# Mutating a minibinder against a TonB C-terminal domain-containing protein

The target is a TonB C-terminal domain-containing protein from Bacteroidota.

Target sequence: MKKLLLICLILASAGSSFAQKKKRILIESADQVITEAVKELDEEVQGPEGKIYIFMQEYSITGKFTFDITIHEKGYVATVFVVENDGGSIQSQNRLKDFIKDYRFWFKTPKGKDYKFQYVFNFN

Starting binder sequence: NDDEDDEAMMREIRSIQIRIIIYSIILIILLELAEKGSSPEIERMISDTEAHIASLQRKLPRPQAAMQ

Every structure and every effect on binding described here is computed rather than measured.

## The binder's N-terminus and the target's P48–E49 loop

For the D2L+E50S+A51F mutant, predicted affinity falls sharply relative to the template, meaning the best design so far and here the starting binder. In the template, binder D2 forms a salt bridge with target K74, binder A51 rests against target P48, and binder E50 has no steady partner. The mutant cannot be placed reliably on the target. Leucine cannot keep the salt bridge, and phenylalanine may crowd the proline, but these effects cannot be separated.

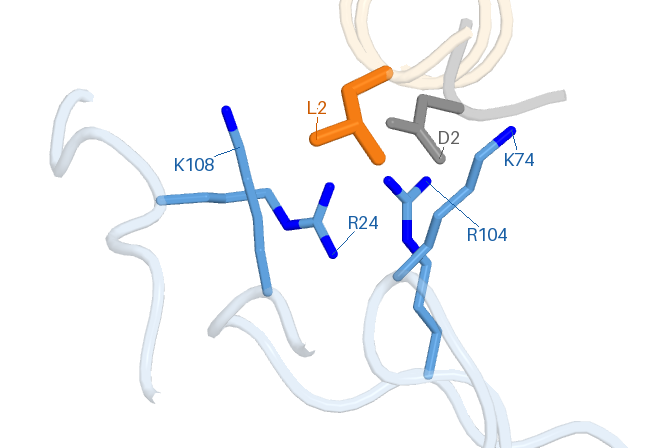
D2L is shown near target R24, K74, R104 and K108, with the old side chain in gray, the new one in orange and target residues in blue. Each close-up shows one of several predicted models, with close polar atoms joined by dashes; the text counts only contacts that most of the models share.

The predicted affinity class for H52R is improved. Binder H52, in helix 2, lies against target P48 and hydrogen-bonds to target E49. Arginine keeps the proline contact and forms a salt bridge with the glutamate. This charge pairing plausibly explains the gain, although some contacts elsewhere are lost, including a hydrogen bond from binder R58 to target Q46. The mutant becomes the template.

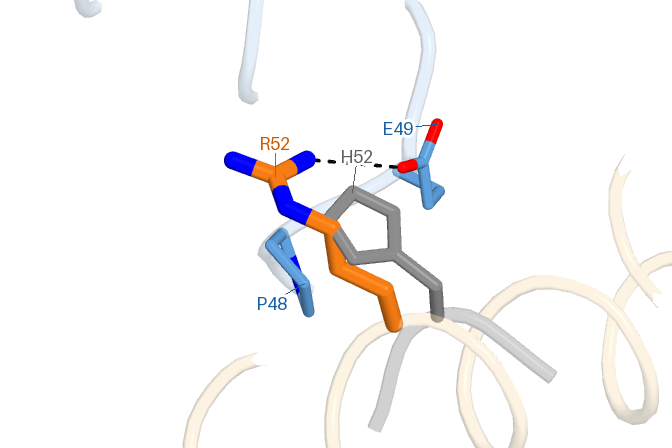
H52R is shown with target P48 and E49.

When introduced into this binder, I28F+R52L+L56K is predicted to impair binding severely, so the template stays. Binder I28 has no steady contact in the template, whereas binder R52 and L56 both meet target E49. Leucine at 52 cannot form the salt bridge, and lysine at 56 puts a charge where a hydrophobic side chain sat. Either could matter, but no dependable model of the complex emerges.

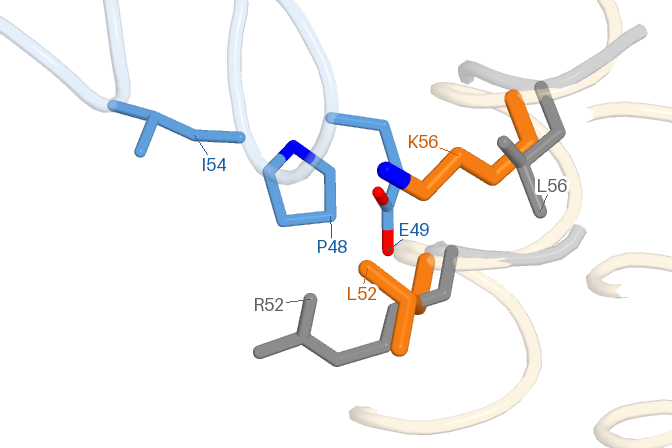
R52L and L56K are laid onto the template's pose, with target P48, E49 and I54.

## Positions along both helices

With A66L, the binder likely ranks alongside the template in predicted binding. Position 66 lies at the end of binder helix 2, where neither alanine nor leucine holds a steady contact with the target. The larger side chain appears to have nothing to rest on in this pose, and the template keeps alanine.

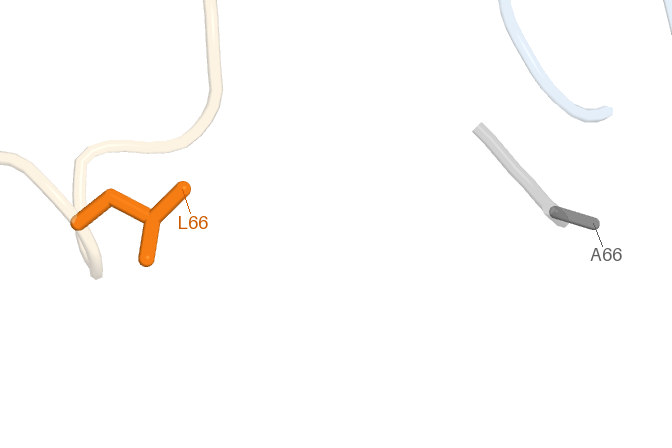
A66L is shown with the template laid onto the mutant's pose and no target residue close enough to draw.

The binder bearing E4D+D6E+Q17R+K59S is predicted to stick to the target far worse than the template, and is dropped. Binder E4 and Q17 have no steady partners, but binder D6 touches target K23 and holds target R24 by a salt bridge and a hydrogen bond to its backbone. Binder K59 pairs with target E44 and reaches the backbone of target E49. Serine is probably too short to stand in for that lysine, although the mutant's pose is too uncertain to show this.

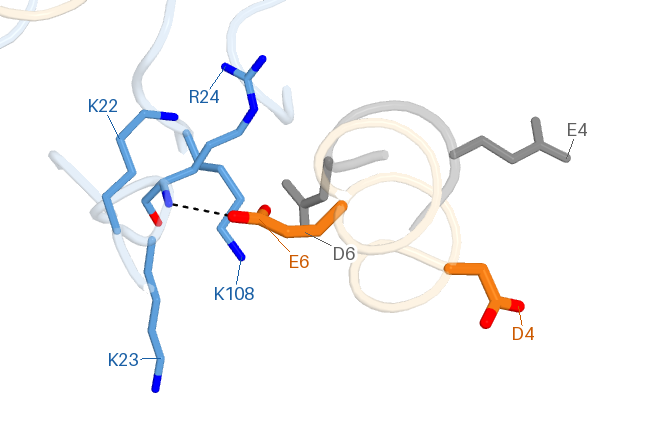
D6E and E4D are shown with target K22, K23, R24 and K108.

For the I28L mutant, computed affinity stays about level with the template's. Leucine at this helix 1 position reaches target I7, where isoleucine has no lasting contact. Two aliphatic side chains suit each other, yet a new contact need not bring a gain. The template is unchanged.

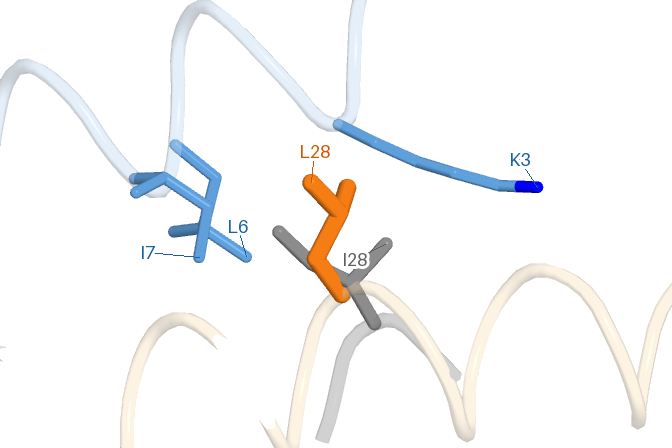
I28L is shown with target K3, L6 and I7.

Predicted affinity for D6E+Q57L+K59F is severely compromised, and the mutant is set aside. Binder Q57 has no steady contact to lose. Glutamate at 6 keeps the charge facing target R24 but lengthens the side chain, while phenylalanine at 59 replaces the partner of target E44 with a bulky ring. Without a credible bound pose, the cause remains open.

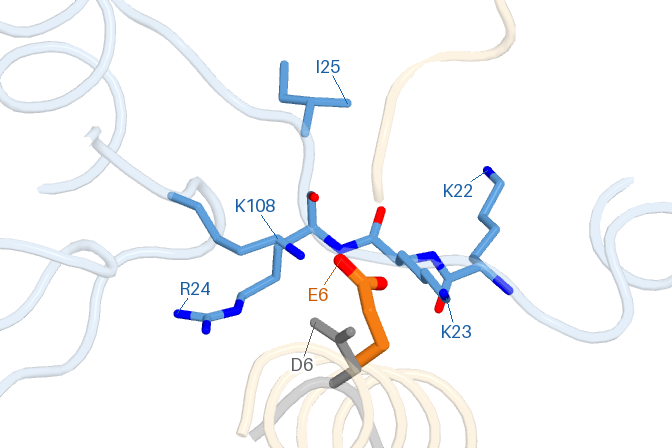
D6E is laid onto the template's pose, with target K22, K23, R24, I25 and K108.

Introducing Q17W+E35R+A51G is expected to impair binding greatly, and the template stands. Of these binder positions, only A51 has a steady contact, with target P48. Glycine removes that methyl group and tends to destabilize helices, while the other mutations add bulk and reverse a charge in helix 1. The mutant finds no clear position on the target, so these are only candidate explanations.

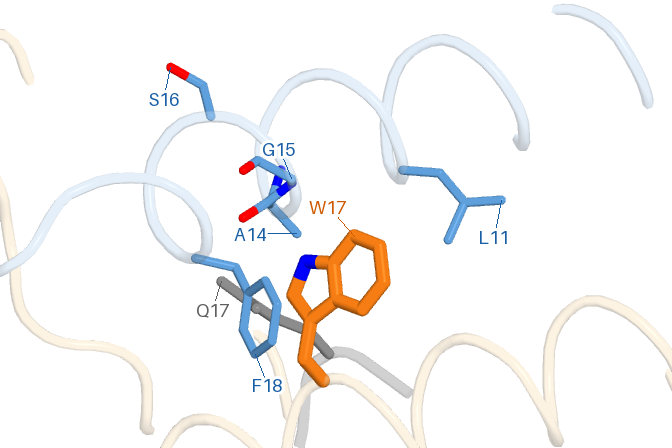
Q17W is shown with target L11, A14, G15, S16 and F18.

## Charged pairs and the target's acidic stretch

With D6N+E12L+R52E, the binder likely ranks far below the template in predicted binding, and is not kept. Each original residue forms a salt bridge: binder D6 with target R24, binder E12 with target K51, and binder R52 with target E49. The mutations neutralize the first two and reverse the third. Lost charge complementarity is a reasonable explanation for the absence of a reliable pose.

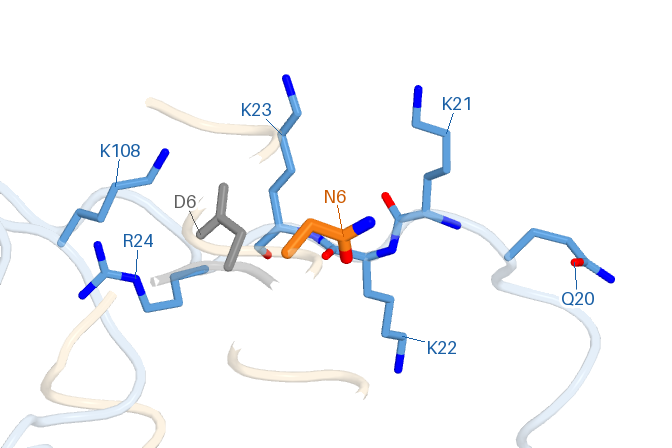
D6N is laid onto the template's pose, with target residues including K23, R24 and K108.

The binder bearing L56Q is modelled as sticking far worse than the template, so leucine stays. Binder L56 lies against target E49, and with glutamine there the complex is no longer confidently placed. Because this is a single mutation, the loss can be assigned to it. Glutamine is similar in size but polar, which suggests that hydrophobic packing matters here, either against the target or within the binder.

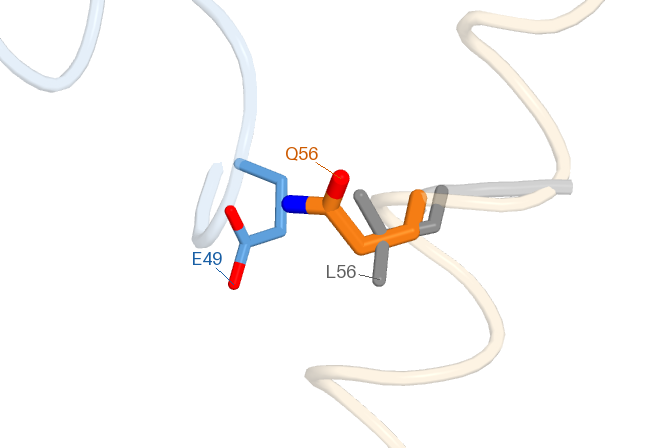
L56Q is laid onto the template's pose, with target E49.

For I20M+A51Y+R52D+K59E, predicted affinity falls steeply, and the template is retained. Binder I20 has no steady contact, and tyrosine at 51 brings a large ring to the site beside target P48. The other two mutations place acids where binder R52 and K59 pair with target E49 and E44. Repulsion is a plausible contributor, but there is no trustworthy pose to confirm it.

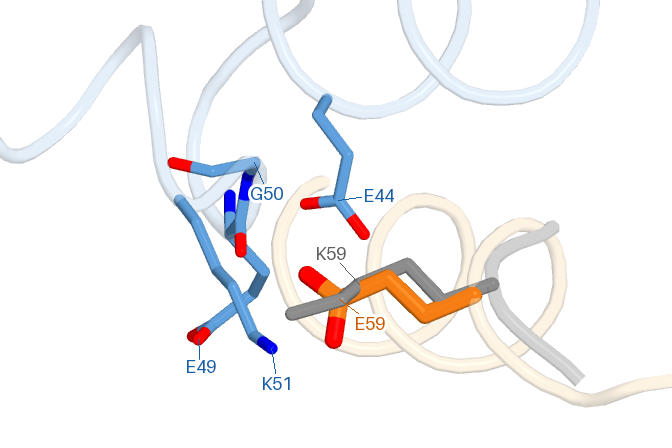
K59E is laid onto the template's pose, with target E44, E49, G50 and K51.

The computed affinity class for E12M+R58D+K59H is heavily compromised, and the mutant is discarded. In the template, binder E12, R58 and K59 form salt bridges with target K51, E43 and E44, respectively. Methionine is neutral, histidine is mostly neutral, and aspartate would face a like charge. The binding mode becomes uncertain, possibly because these pairings weaken together.

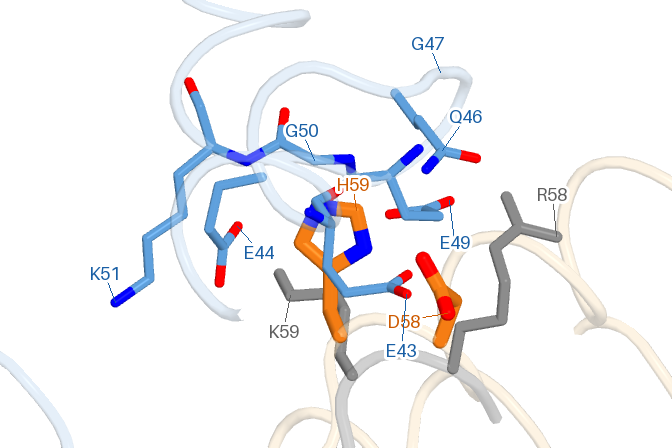
K59H and R58D are laid onto the template's pose, with target residues including E43, E44 and E49.

When introduced together, K36E+E50R+R52H+K59L is predicted to impair binding severely, leaving the template as it is. Binder K36 and E50 have no steady target contacts, though reversing their charges could affect the binder itself. The mutations at 52 and 59 take positive charge away from target E49 and E44. No convincing complex results, and no single mutation can be blamed.

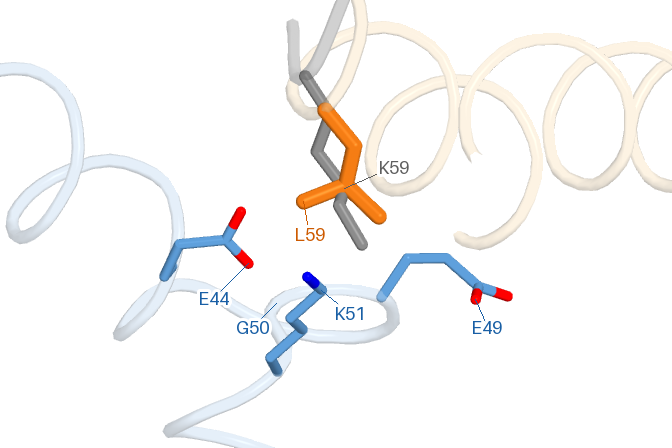
K59L is laid onto the template's pose, with target E44, E49, G50 and K51.

## The binder's two ends and the target's N-terminal helix

With R52H+P63R+A66L, the binder likely ranks far above the template in predicted binding. Binder P63 and A66 have no steady contacts beforehand. Now binder R63 forms salt bridges with target E43 and E44 and leans on target W106. Binder L66 nestles against target I25 and W106 and makes a backbone-to-backbone hydrogen bond with that isoleucine. Binder H52 keeps its contact with target P48 and returns to a hydrogen bond with target E49.

The pose also shifts, bringing binder I20 and I21 onto the target's N-terminal helix, while binder R58 loses target E43. A66L alone made little difference, and histidine at 52 previously ranked below arginine, so P63R is a likely contributor. Removing proline may let the end of helix 2 settle against the target, but no mutant isolates that change. All three mutations enter the new template.

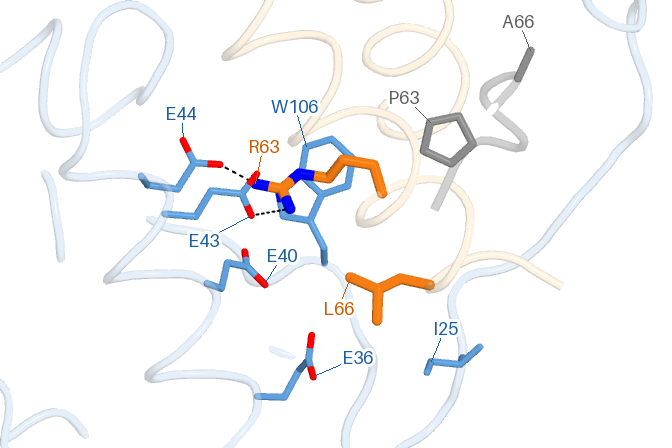
A66L and P63R are shown with target I25, E36, E40, E43, E44 and W106, with the previous template laid onto the mutant's pose.

The binder bearing D3H+D6E+Q17M+K59R is expected to stick about as well as the template, and is not carried forward. Binder position 3 still has no steady partner. Binder E6 keeps its contacts with target K23 and the backbone of target R24 but loses the salt bridge. Methionine at 17 gives up a hydrogen bond to target S16 and only grazes target S13 and S16, while arginine at 59 preserves the pairing with target E44. Gains elsewhere, such as binder M67 meeting target W106, may offset the losses.

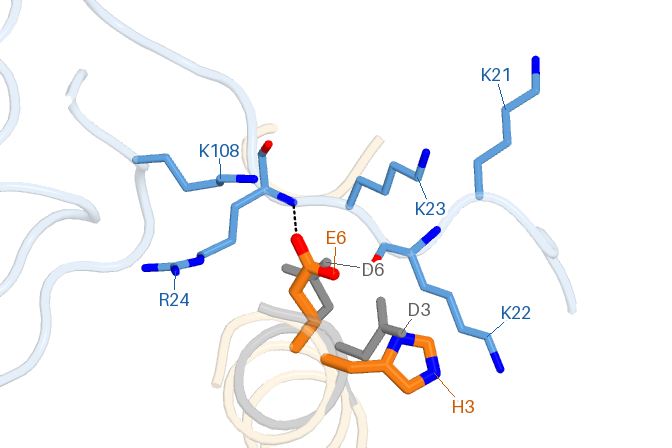
D6E and D3H are shown with target K21, K22, K23, R24 and K108.

For D3E+I28L+K59L+P61A, predicted affinity rises, and the mutant becomes the template. Binder positions 3 and 61 have no steady contacts before or after, although replacing proline with alanine may stabilize helix 2. Binder residue 28 moves from target L6 to target K3 and I7. Leucine at 59 gives up the salt bridge to target E44 and the hydrogen bond to the backbone of target E49, and lies against target E43 and E49.

K59L earlier belonged to a mutant that fared far worse. Binder R63 now supplies positive charge near the same glutamates, which may make the lysine dispensable. The gain nevertheless belongs to the four mutations together.

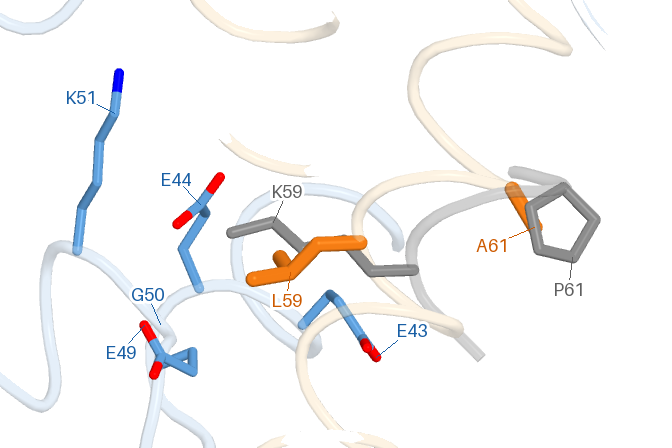
K59L and P61A are shown with target E43, E44, E49, G50 and K51.

Predicted affinity for Q68N is essentially unaltered, so the template keeps glutamine. At the binder's C-terminus, either residue touches target I25 and forms backbone-to-backbone hydrogen bonds with target K22 and K23. Those bonds do not use the side chain, which probably explains why shortening it matters so little.

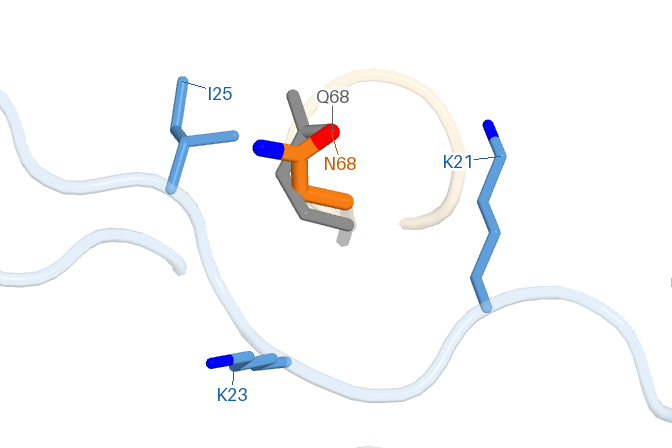
Q68N is shown with target K21, K23 and I25.

## The whole interface

The best design overall carries D3E+I28L+K59L+P61A+P63R+A66L, with position 52 back at its original histidine. It is predicted to bind far better than the starting binder, and its interface is modelled with confidence.

Final binder sequence: NDEEDDEAMMREIRSIQIRIIIYSIILLILLELAEKGSSPEIERMISDTEAHIASLQRLLARRQALMQ

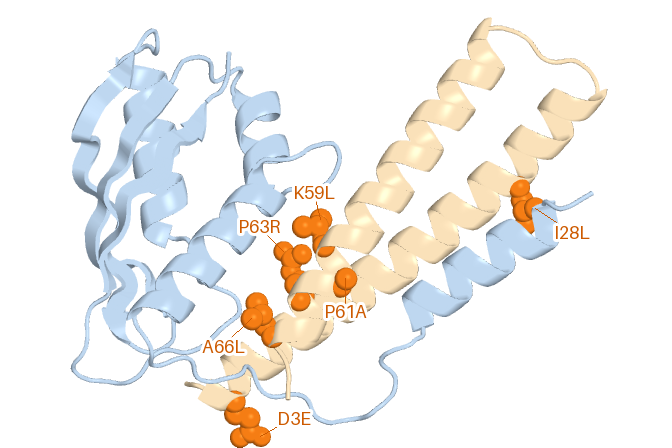
The final complex is shown with the target in pale blue, the binder in pale orange and the side chains that differ from the start as orange spheres.

The predictions favor a binder that matches the target's charges patch by patch. Acidic residues at binder positions 2, 5, 6 and 12 meet target K74, R104, R24, K108 and K51, while arginines at 58, 62 and 63 face target E43 and E44. Binder position 52 suits histidine or arginine, either of which can bond to target E49.

They also favor hydrophobic packing. Aliphatic residues at binder positions 20, 21, 27 and 28 line the target's N-terminal helix. Leucine at 66, accompanied by arginine at 63, covers target I25 and W106, and the binder's C-terminal backbone pairs with target K22, K23 and I25. Leucine at 56 has the most direct support, while position 59 accepts lysine, arginine or leucine in designs carrying binder R63.

The predictions argue against glutamine at binder position 56. With less certainty, because the evidence comes from combined mutations, they also disfavor acids at 52, 58 or 59, loss of the acids at 2, 6 or 12, glycine or aromatic rings at 51, and prolines late in helix 2.